Biochemist: The target is a RidA family protein from Actinomycetes: MSQGVRSGPWLFTSGQGPLDPATGEMPADFGAQARQALTNVEAVVAAAGGDRRSITRCTCYLADRTHFAEFNRVYREFFTDCSPLPARTTVVVRPVREGVLVEVDAVAALG

The starting minibinder is: SDESVEELKRRIMRLIREISRYAEARARMTERGLVATVRDGDREYVFLAYPPRGEDVEPFKRGLRSILASLRERLRRLRRR

Modelled complex:
Amino acid sequence: MSQGVRSGPWLFTSGQGPLDPATGEMPADFGAQARQALTNVEAVVAAAGGDRRSITRCTCYLADRTHFAEFNRVYREFFTDCSPLPARTTVVVRPVREGVLVEVDAVAALG
Amino acid sequence: SDESVEELKRRIMRLIREISRYAEARARMTERGLVATVRDGDREYVFLAYPPRGEDVEPFKRGLRSILASLRERLRRLRRR
């Protein structure tokens, strides 16, 4: 399965979970999971020739509403130098994989 | 285990050459890992296998095997046209 599909100037990433893809390990801490998921999105965007500033939309999937405030802090930190911030949808879901607290997909403008 | 990283990379490159008979395709090693792309009509599919961290190459090998499987599927679809 591809991690990204480009159509014209737009790259659509698959959902990126919180696993460190170089080790296969998943942090237990929510903040660490959120940072890893966003980093994994960034890696797909970079592989396609973009960067963090190319990201125009994120869809964010949280396992528990109690993590929303912390997710917002991590998200703002991740996009500190980006203005405007990506458009965002955030919802509470039951992720498919055990232990996953967060997943993110994104749209990036490459062209 | 069965195949080395270099053997897996060689298989990927052979598939890229075969796919290139039908479509734009490439694979390259980057600082973020091995990146393969295949254009099929107006869409470009992007695949990534992350580089190893330290001496454990198994996660990287799993990524490379996943790319191989994806490229074989892309080739199969291109040949049906």
């Amino acid at each position: 399965m591809s991690q990204g599909v480009r159509s014209g100037p737009w790259l659509f990433t698959s959902g990126q979970g919180p696993l460190d893809p170089a080790t296969g390990e998943m942090p237990a801490d929510f903040g660490a999971q959120a940072r890893q998921a966003l980093t994994n999105v960034e890696a797909v965007v970079a592989a396609a020739g973009g960067d963090r500033r190319s990201i125009t939309r994120c869809t964010c999937y949280l396992a528990d509403r109690t993590h929303f405030a912390e997710f917002n802090r991590v998200y703002r930190e991740f996009f500190t130098d980006c203005s405007p911030l990506p458009a965002r949808t955030t919802v509470v879901v039951r992720p498919v994989r055990e232990g996953v607290l967060v997943e993110v997909d994104a749209v990036a403008a490459l062209g | 285990s069965d195949e080395s990283v270099e053997e897996l990379k060689r298989r990927i490159m052979r598939l890229i050459r075969e796919i290139s008979r039908y479509a734009e395709a490439r694979a390259r090693m980057t600082e973020r890992g091995l990146v393969a792309t295949v254009r099929d009509g107006d869409r470009e599919y992007v695949f990534l296998a992350y580089p190893p961290r330290g001496e454990d190459v198994e996660p990287f090998k799993r990524g490379l095997r996943s790319i191989l499987a994806s490229l074989r599927e892309r080739l199969r679809r291109l040949r049906r046209r």

All structures and outcomes here are model predictions, not experimental results.

Is Asp42Met/Glu44Met/Tyr45Thr/Phe47Tyr in the binder bad news for binding?

Structural biologist: Yes, predicted binding suffers, so the starting design remains the reference, our best so far. In the binder's third strand, Met44 keeps the backbone pairing with target Arg6 and adds packing against it. But Thr45 gives up packing on target Ser2 and Val5, and Tyr47 on Met1 and Ser2. Binder Val46 also stops packing on target Gly4, and binder Leu48 loses its hydrogen bond to target Gln3. Met42, in a binder loop, stays peripheral. The strand seems to loosen, though no single substitution can be blamed.

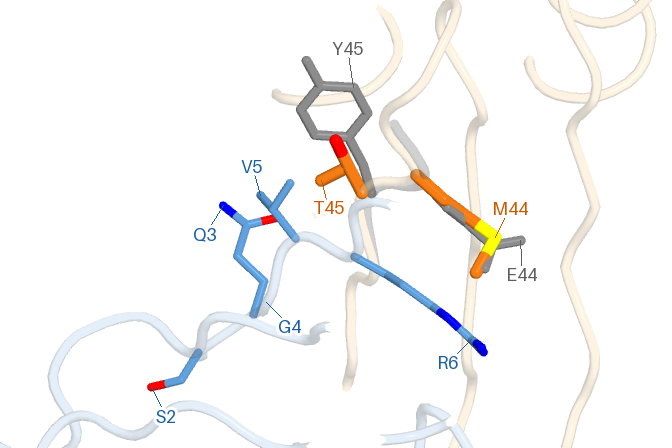
Glu44Met and Tyr45Thr beside target Ser2 through Arg6, with old side chains gray, new ones orange and target residues blue. Only one of the repeated predictions is pictured each time, with dashes for its possible hydrogen bonds; the text goes by what most predictions agree on, which may be fewer bonds.

Biochemist: Can the Arg53Lys design out-bind the reference?

Structural biologist: No, it is predicted to tie, and arginine stays. In this binder loop, either residue forms a salt bridge with target Asp20 and rests against Ala22 and Thr23. Both offer a positive charge on a long, flexible chain, which probably makes them interchangeable here.

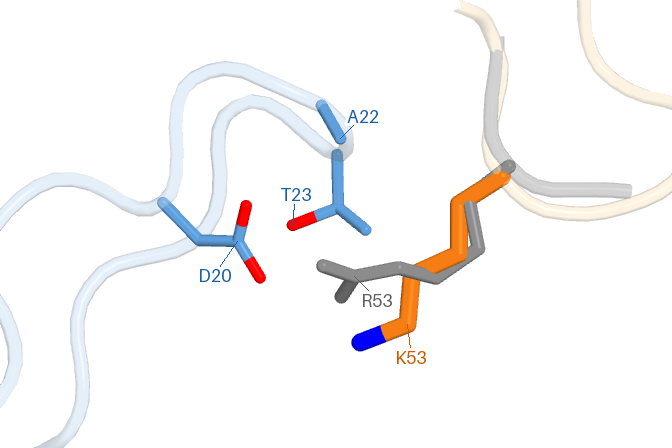
Arg53Lys with target Asp20, Ala22 and Thr23.

Biochemist: Is the Ser70Ala design worse at binding than the reference?

Structural biologist: No, it is modelled as equivalent, and the reference stands. Ser70, in the binder's second helix, hydrogen-bonds to the backbone of target Met1. Alanine lacks the hydroxyl and makes no lasting contact, so that bond appears to contribute little.

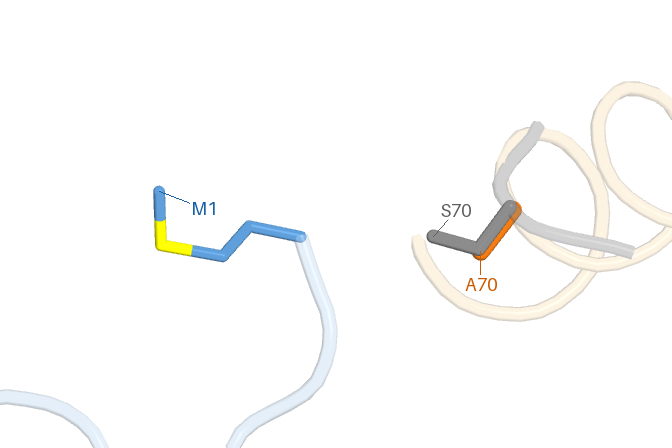
Ser70Ala beside target Met1.

Biochemist: Could you help me understand how Arg32Glu/Arg43Leu/Val46Asn/Leu48Phe affects recognition of the target?

Structural biologist: Predicted recognition suffers badly, and the design is dropped. Binder Glu32 still meets target Ala46, and binder Leu43 adds target Ser7 to its Val5 contact. In the binder's third strand, Asn46 keeps the backbone pairing with target Gln3 and Gly4 but loses valine's packing on Gly4. The larger Phe48 spreads from target Ala43 onto Gln3, Val44 and Ala47. A polar amide may suit this nonpolar patch poorly, and the ring may crowd it, but their effects aren't separated.

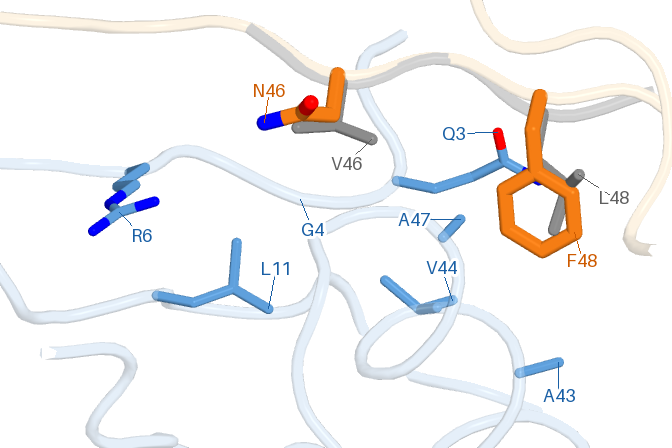
Val46Asn and Leu48Phe among target residues including Gln3, Gly4, Ala43, Val44 and Ala47.

Biochemist: Does Phe47Thr make this a better binder?

Structural biologist: No, its predicted binding is no different, so phenylalanine stays. The ring lies against target Met1 and Ser2, whereas the shorter threonine only brushes them and Gln3. Binder Arg43 also loses its packing on target Val5, and binder Ser70 its bond to target Met1. These contacts seem dispensable in this setting.

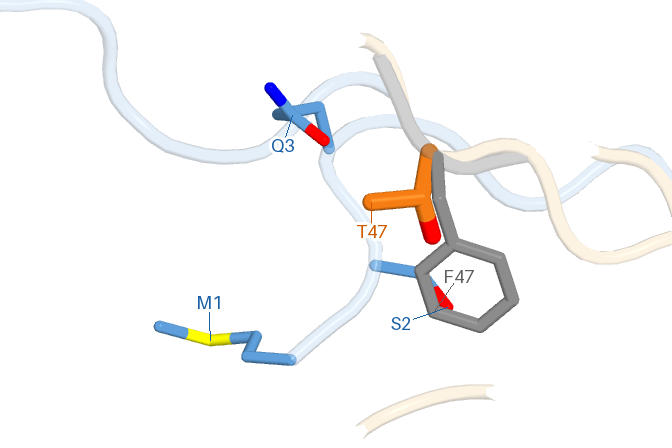
Phe47Thr with target Met1, Ser2 and Gln3.

Biochemist: Is the Phe47Tyr/Ser70Asp design a stronger binder?

Structural biologist: Yes, it is predicted to be stronger and becomes the reference. Binder Tyr47 preserves the ring's packing on target Met1 and Ser2. Binder Asp70 keeps the hydrogen bond to the Met1 backbone and now packs against that residue too. Binder Val46 also gains contact with Ala47 and Ala48 in a target helix. Better seating of the strand could explain the gain, but neither substitution can be credited alone.

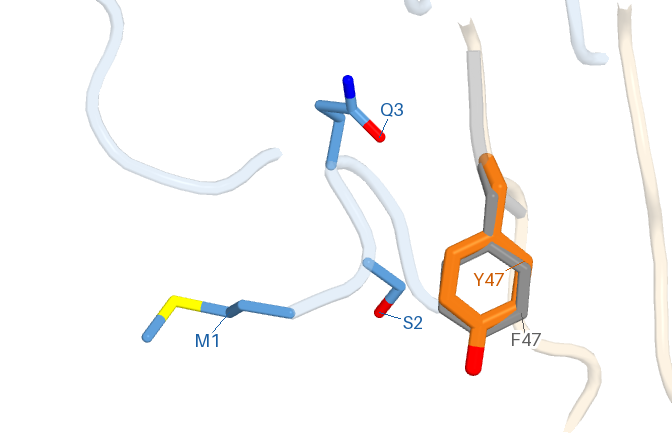
Phe47Tyr with target Met1, Ser2 and Gln3.

Biochemist: Frankly, is Pro59Trp/Asp70Phe bad news for binding?

Structural biologist: Yes, computed binding suffers, and neither substitution is kept. Both sit in the binder's second helix. Trp59 retains proline's contacts with target Ala22 and Thr23, adding Gly24 and a hydrogen bond to the Pro21 backbone. Phe70 trades the bond and packing at target Met1 for packing on Ser2. Binder Tyr47 gains target Gln3, but binder Val46 loses packing on target Gly4 and Ala48. The bulky rings may shift the binder at the expense of its central fit.

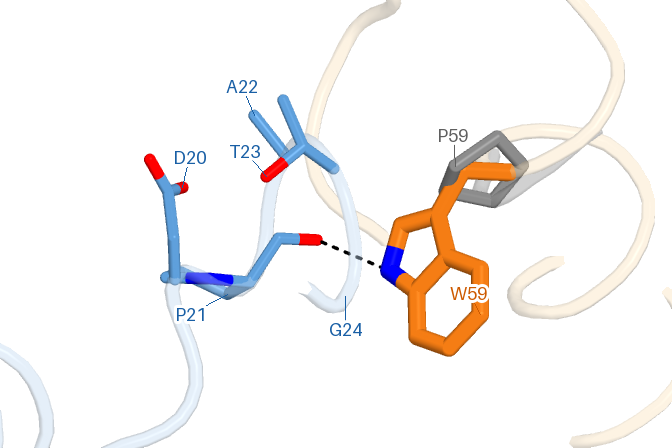
Pro59Trp beside target Asp20 through Gly24.

Biochemist: Can Arg28Lys/Val57Glu out-bind the reference?

Structural biologist: No, the prediction is a tie, and the reference stays. Arg28, in the binder's first strand, only grazes target Ala47, and lysine has no persistent contact. Position 57, in the binder's second helix, has none with either residue, so there is probably little to disturb.

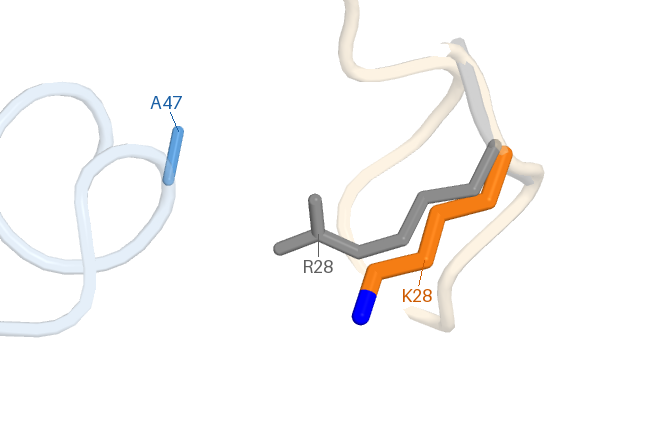
Arg28Lys near target Ala47.

Biochemist: Is Arg28Ile/Arg32Tyr/Val46Gln/Leu48Ser worse at binding than the reference?

Structural biologist: Yes, it is predicted to be far worse and is discarded. The binder cannot be placed reliably, so its new contacts are unknown. In the reference, binder Val46 sits against target Gly4, Ala47 and Ala48, and binder Leu48 against target Ala43. Making both polar plausibly removes a hydrophobic anchor, although the substitutions at 28 and 32 may contribute.

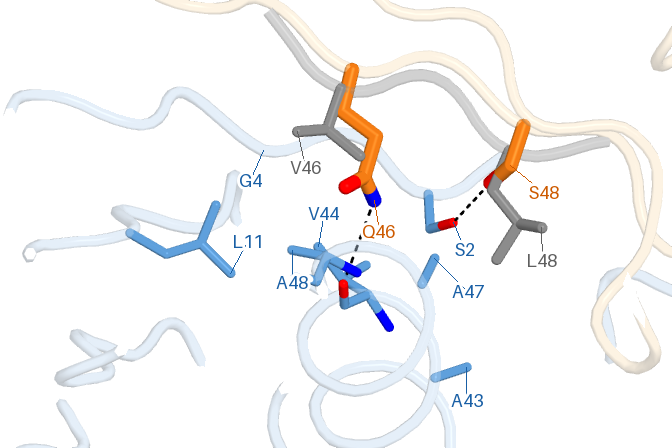
Val46Gln and Leu48Ser with target residues including Gly4, Ala43, Ala47 and Ala48.

Biochemist: I wonder what Arg53Lys does to recognition in the present reference.

Structural biologist: Predicted recognition looks essentially the same, and arginine is retained. Lysine preserves the salt bridge to target Asp20 and the packing on Ala22. It also reaches Thr23, which arginine doesn't in this reference. Again, either positive side chain seems to serve.

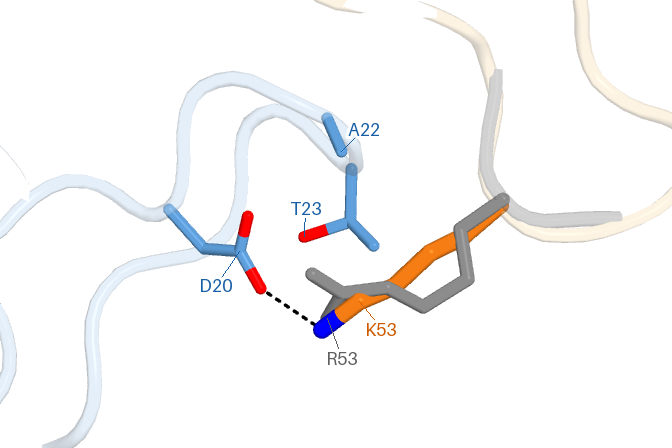
Arg53Lys beside target Asp20, Ala22 and Thr23.

Biochemist: Does Arg43Phe/Glu44Asp/Pro52Val/Ser66Leu make a better binder?

Structural biologist: No, it is predicted to make a worse one, so it is set aside. Binder Phe43 still lies against target Val5 and Ser7 but cannot form arginine's hydrogen bond to Ser7. Binder Asp44 keeps the backbone pairing with target Arg6. Elsewhere on the binder, Val52 just skims target Ala22 and Leu66 makes no regular contact. The lost bond, or aspartate's poor preference for strands, might matter, but the contacts don't settle it.

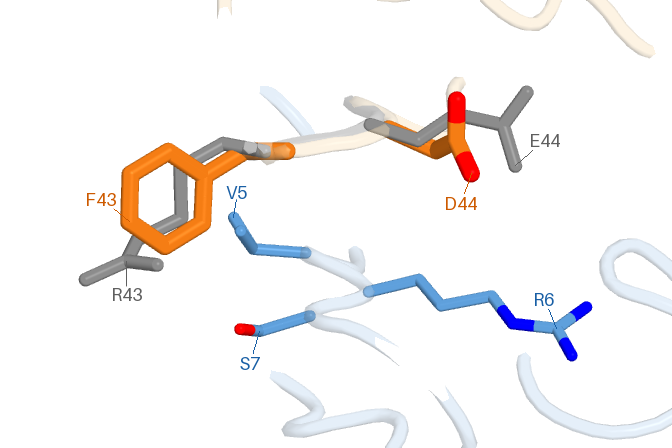
Arg43Phe and Glu44Asp with target Val5, Arg6 and Ser7.

Biochemist: Is the Tyr50Val design a stronger binder?

Structural biologist: Yes, it is modelled as stronger and becomes the reference. At this position in the binder's third strand, tyrosine contacts target Pro21 and Ala43, whereas valine contacts Pro21 and Ala22. Binder Arg53 gains a backbone-to-backbone hydrogen bond with target Ala22, and binder Pro59 reaches target Gly24. Here a single substitution earns the credit. The smaller, strand-friendly side chain probably lets the binder settle closer to this target loop.

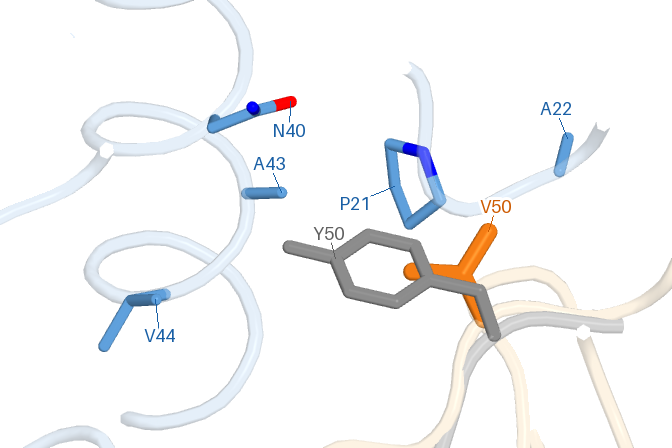
Tyr50Val with target Pro21, Ala22, Asn40, Ala43 and Val44.

Biochemist: Is Val46Tyr/Leu48Gln/Val50Met/Arg62Leu bad news for binding?

Structural biologist: Yes, predicted binding suffers greatly, and the reference holds. No trustworthy bound arrangement emerges, so I can only reason from the old contacts. Binder Val46 and Leu48 cover the target helix's alanines, and binder Val50 meets target Pro21 and Ala22, while binder Arg62 hardly reaches target Gly24. A bulky ring at 46 and a polar amide at 48 probably fit those small, nonpolar residues badly, though neither is isolated.

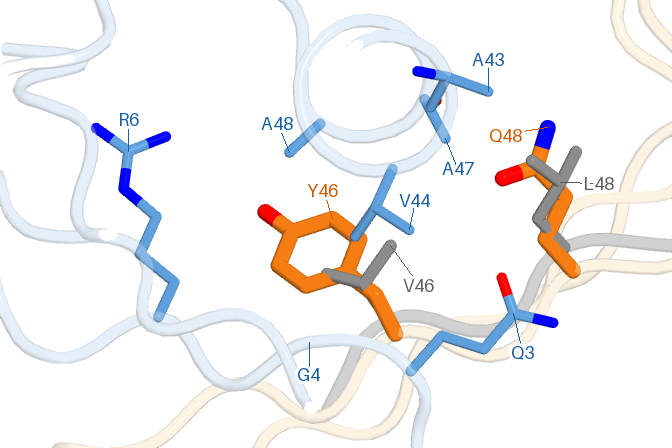
Val46Tyr and Leu48Gln with target residues including Gln3, Gly4, Ala43, Ala47 and Ala48.

Biochemist: Can the Glu31Arg design out-bind the reference?

Structural biologist: No, it is expected to tie and isn't carried forward. Neither residue at this binder loop position engages the target consistently, which likely explains why even a charge reversal goes unnoticed.

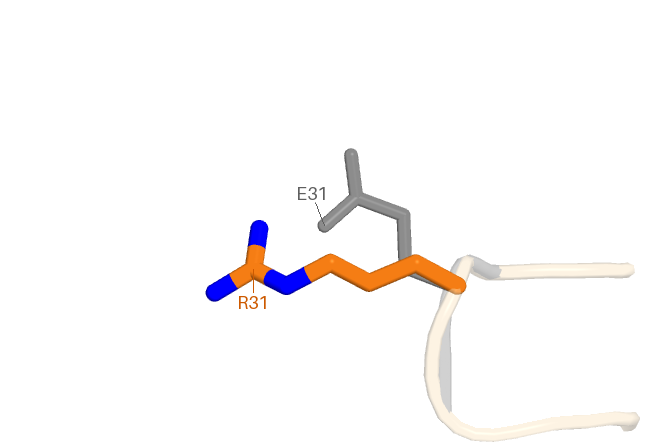
Glu31Arg, with no target residue near enough to draw.

Biochemist: Is Val35Phe/Arg62Tyr worse at binding than the reference?

Structural biologist: Yes, it is computed to be much worse, and both substitutions are dropped. Val35, in the binder's second strand, rests on target Ala47, and phenylalanine extends to Ala48 as well. In the binder's second helix, Tyr62 loses arginine's faint contact with target Gly24. Those changes don't explain so large a loss. Crowding by the ring at 35 is only a possibility.

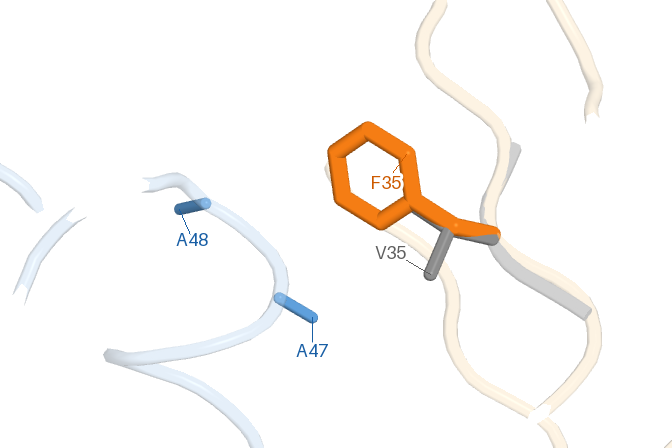
Val35Phe beside target Ala47 and Ala48.

Biochemist: Help me understand the effect of Tyr45Thr/Pro51Trp on recognition.

Structural biologist: Modelled recognition is essentially unchanged, so the reference stays. Binder Thr45 keeps tyrosine's contact with target Ser2 but loses Val5. Trp51, in a binder loop, only brushes target Ala22, as proline does. Binder Arg32 gains packing on target Ala43, while binder Val46 loses it on target Gly4. A large ring at 45 seems unnecessary here.

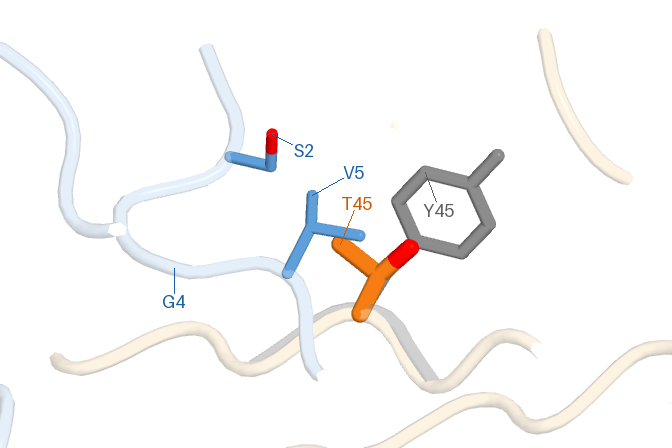
Tyr45Thr with target Ser2, Gly4 and Val5.

Biochemist: Does Tyr45His/Pro51Ala/Gly63Gln/Glu73Pro make this a better binder?

Structural biologist: Yes, it is predicted to, and it becomes the reference. Binder His45 gives up target Val5 but adds a hydrogen bond to its packing on Ser2. In the binder's second helix, Gln63 hydrogen-bonds to the backbone of target Pro21, where glycine has no stable contact. Binder Ala51 stays marginal and Pro73 stays off the interface, while Arg32 loses its packing on target Ala46. The new hydrogen bonds plausibly help by satisfying polar groups on the target's loops, but the gain belongs to the whole set.

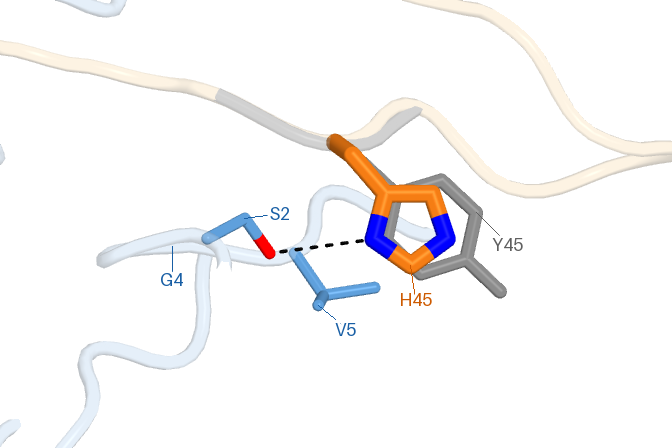
Tyr45His with target Ser2, Gly4 and Val5.

Biochemist: Is the Arg43Tyr design a stronger binder?

Structural biologist: No, it is expected to bind about as well, and arginine stays. Tyrosine keeps this strand position's packing on target Val5 and adds Ser7. Extra contact here apparently brings little.

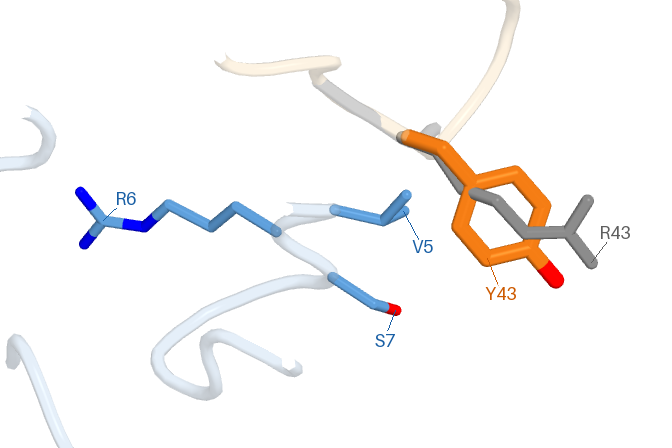
Arg43Tyr with target Val5, Arg6 and Ser7.

Biochemist: Which design is best overall?

Structural biologist: The one carrying Tyr45His/Phe47Tyr/Tyr50Val/Pro51Ala/Gly63Gln/Ser70Asp/Glu73Pro. It is predicted to bind far better than the start, with a confidently modelled interface.

Its sequence is: SDESVEELKRRIMRLIREISRYAEARARMTERGLVATVRDGDREHVYLAVAPRGEDVEPFKRQLRSILADLRPRLRRLRRR

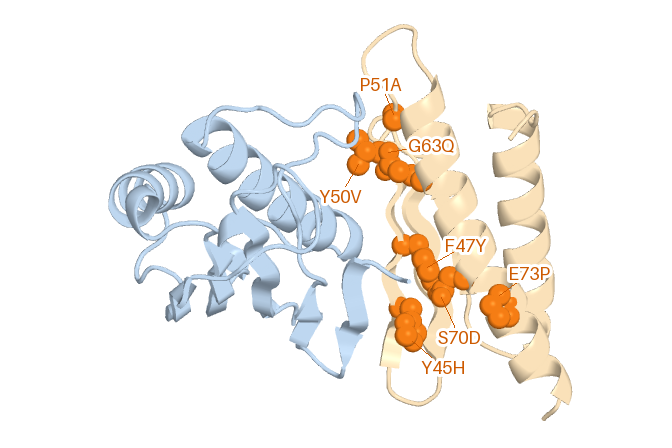
The whole final complex, with the target pale blue, the binder pale orange and side chains that differ from the start as orange spheres.

Biochemist: So what does this target want from a binder?

Structural biologist: The predictions favor a binder strand whose backbone, at positions 44, 46 and 48, hydrogen-bonds to target Gln3, Gly4 and Arg6. Alongside it, they favor modest hydrophobic side chains, with binder Val35, Val46 and Leu48 covering target Ala43, Val44, Ala47 and Ala48.

At the target loop from Asp20 to Gly24, they favor valine over tyrosine at binder position 50 and accept arginine or lysine at 53 for the salt bridge. The best design also places its Pro59 and hydrogen-bonding Gln63 against that loop, and its His45 and Tyr47 against target Ser2, although positions 45 and 47 can tolerate threonine. Binder Asp70 arrives with an improvement but is not among the final contacts.

Above all, the predictions argue against polar or bulky replacements at binder positions 46 and 48 together. They also suggest caution with large rings at 35, 59 and 70. These warnings all come from combined substitutions, so each position's share is uncertain, but they show that added contact need not mean stronger predicted binding.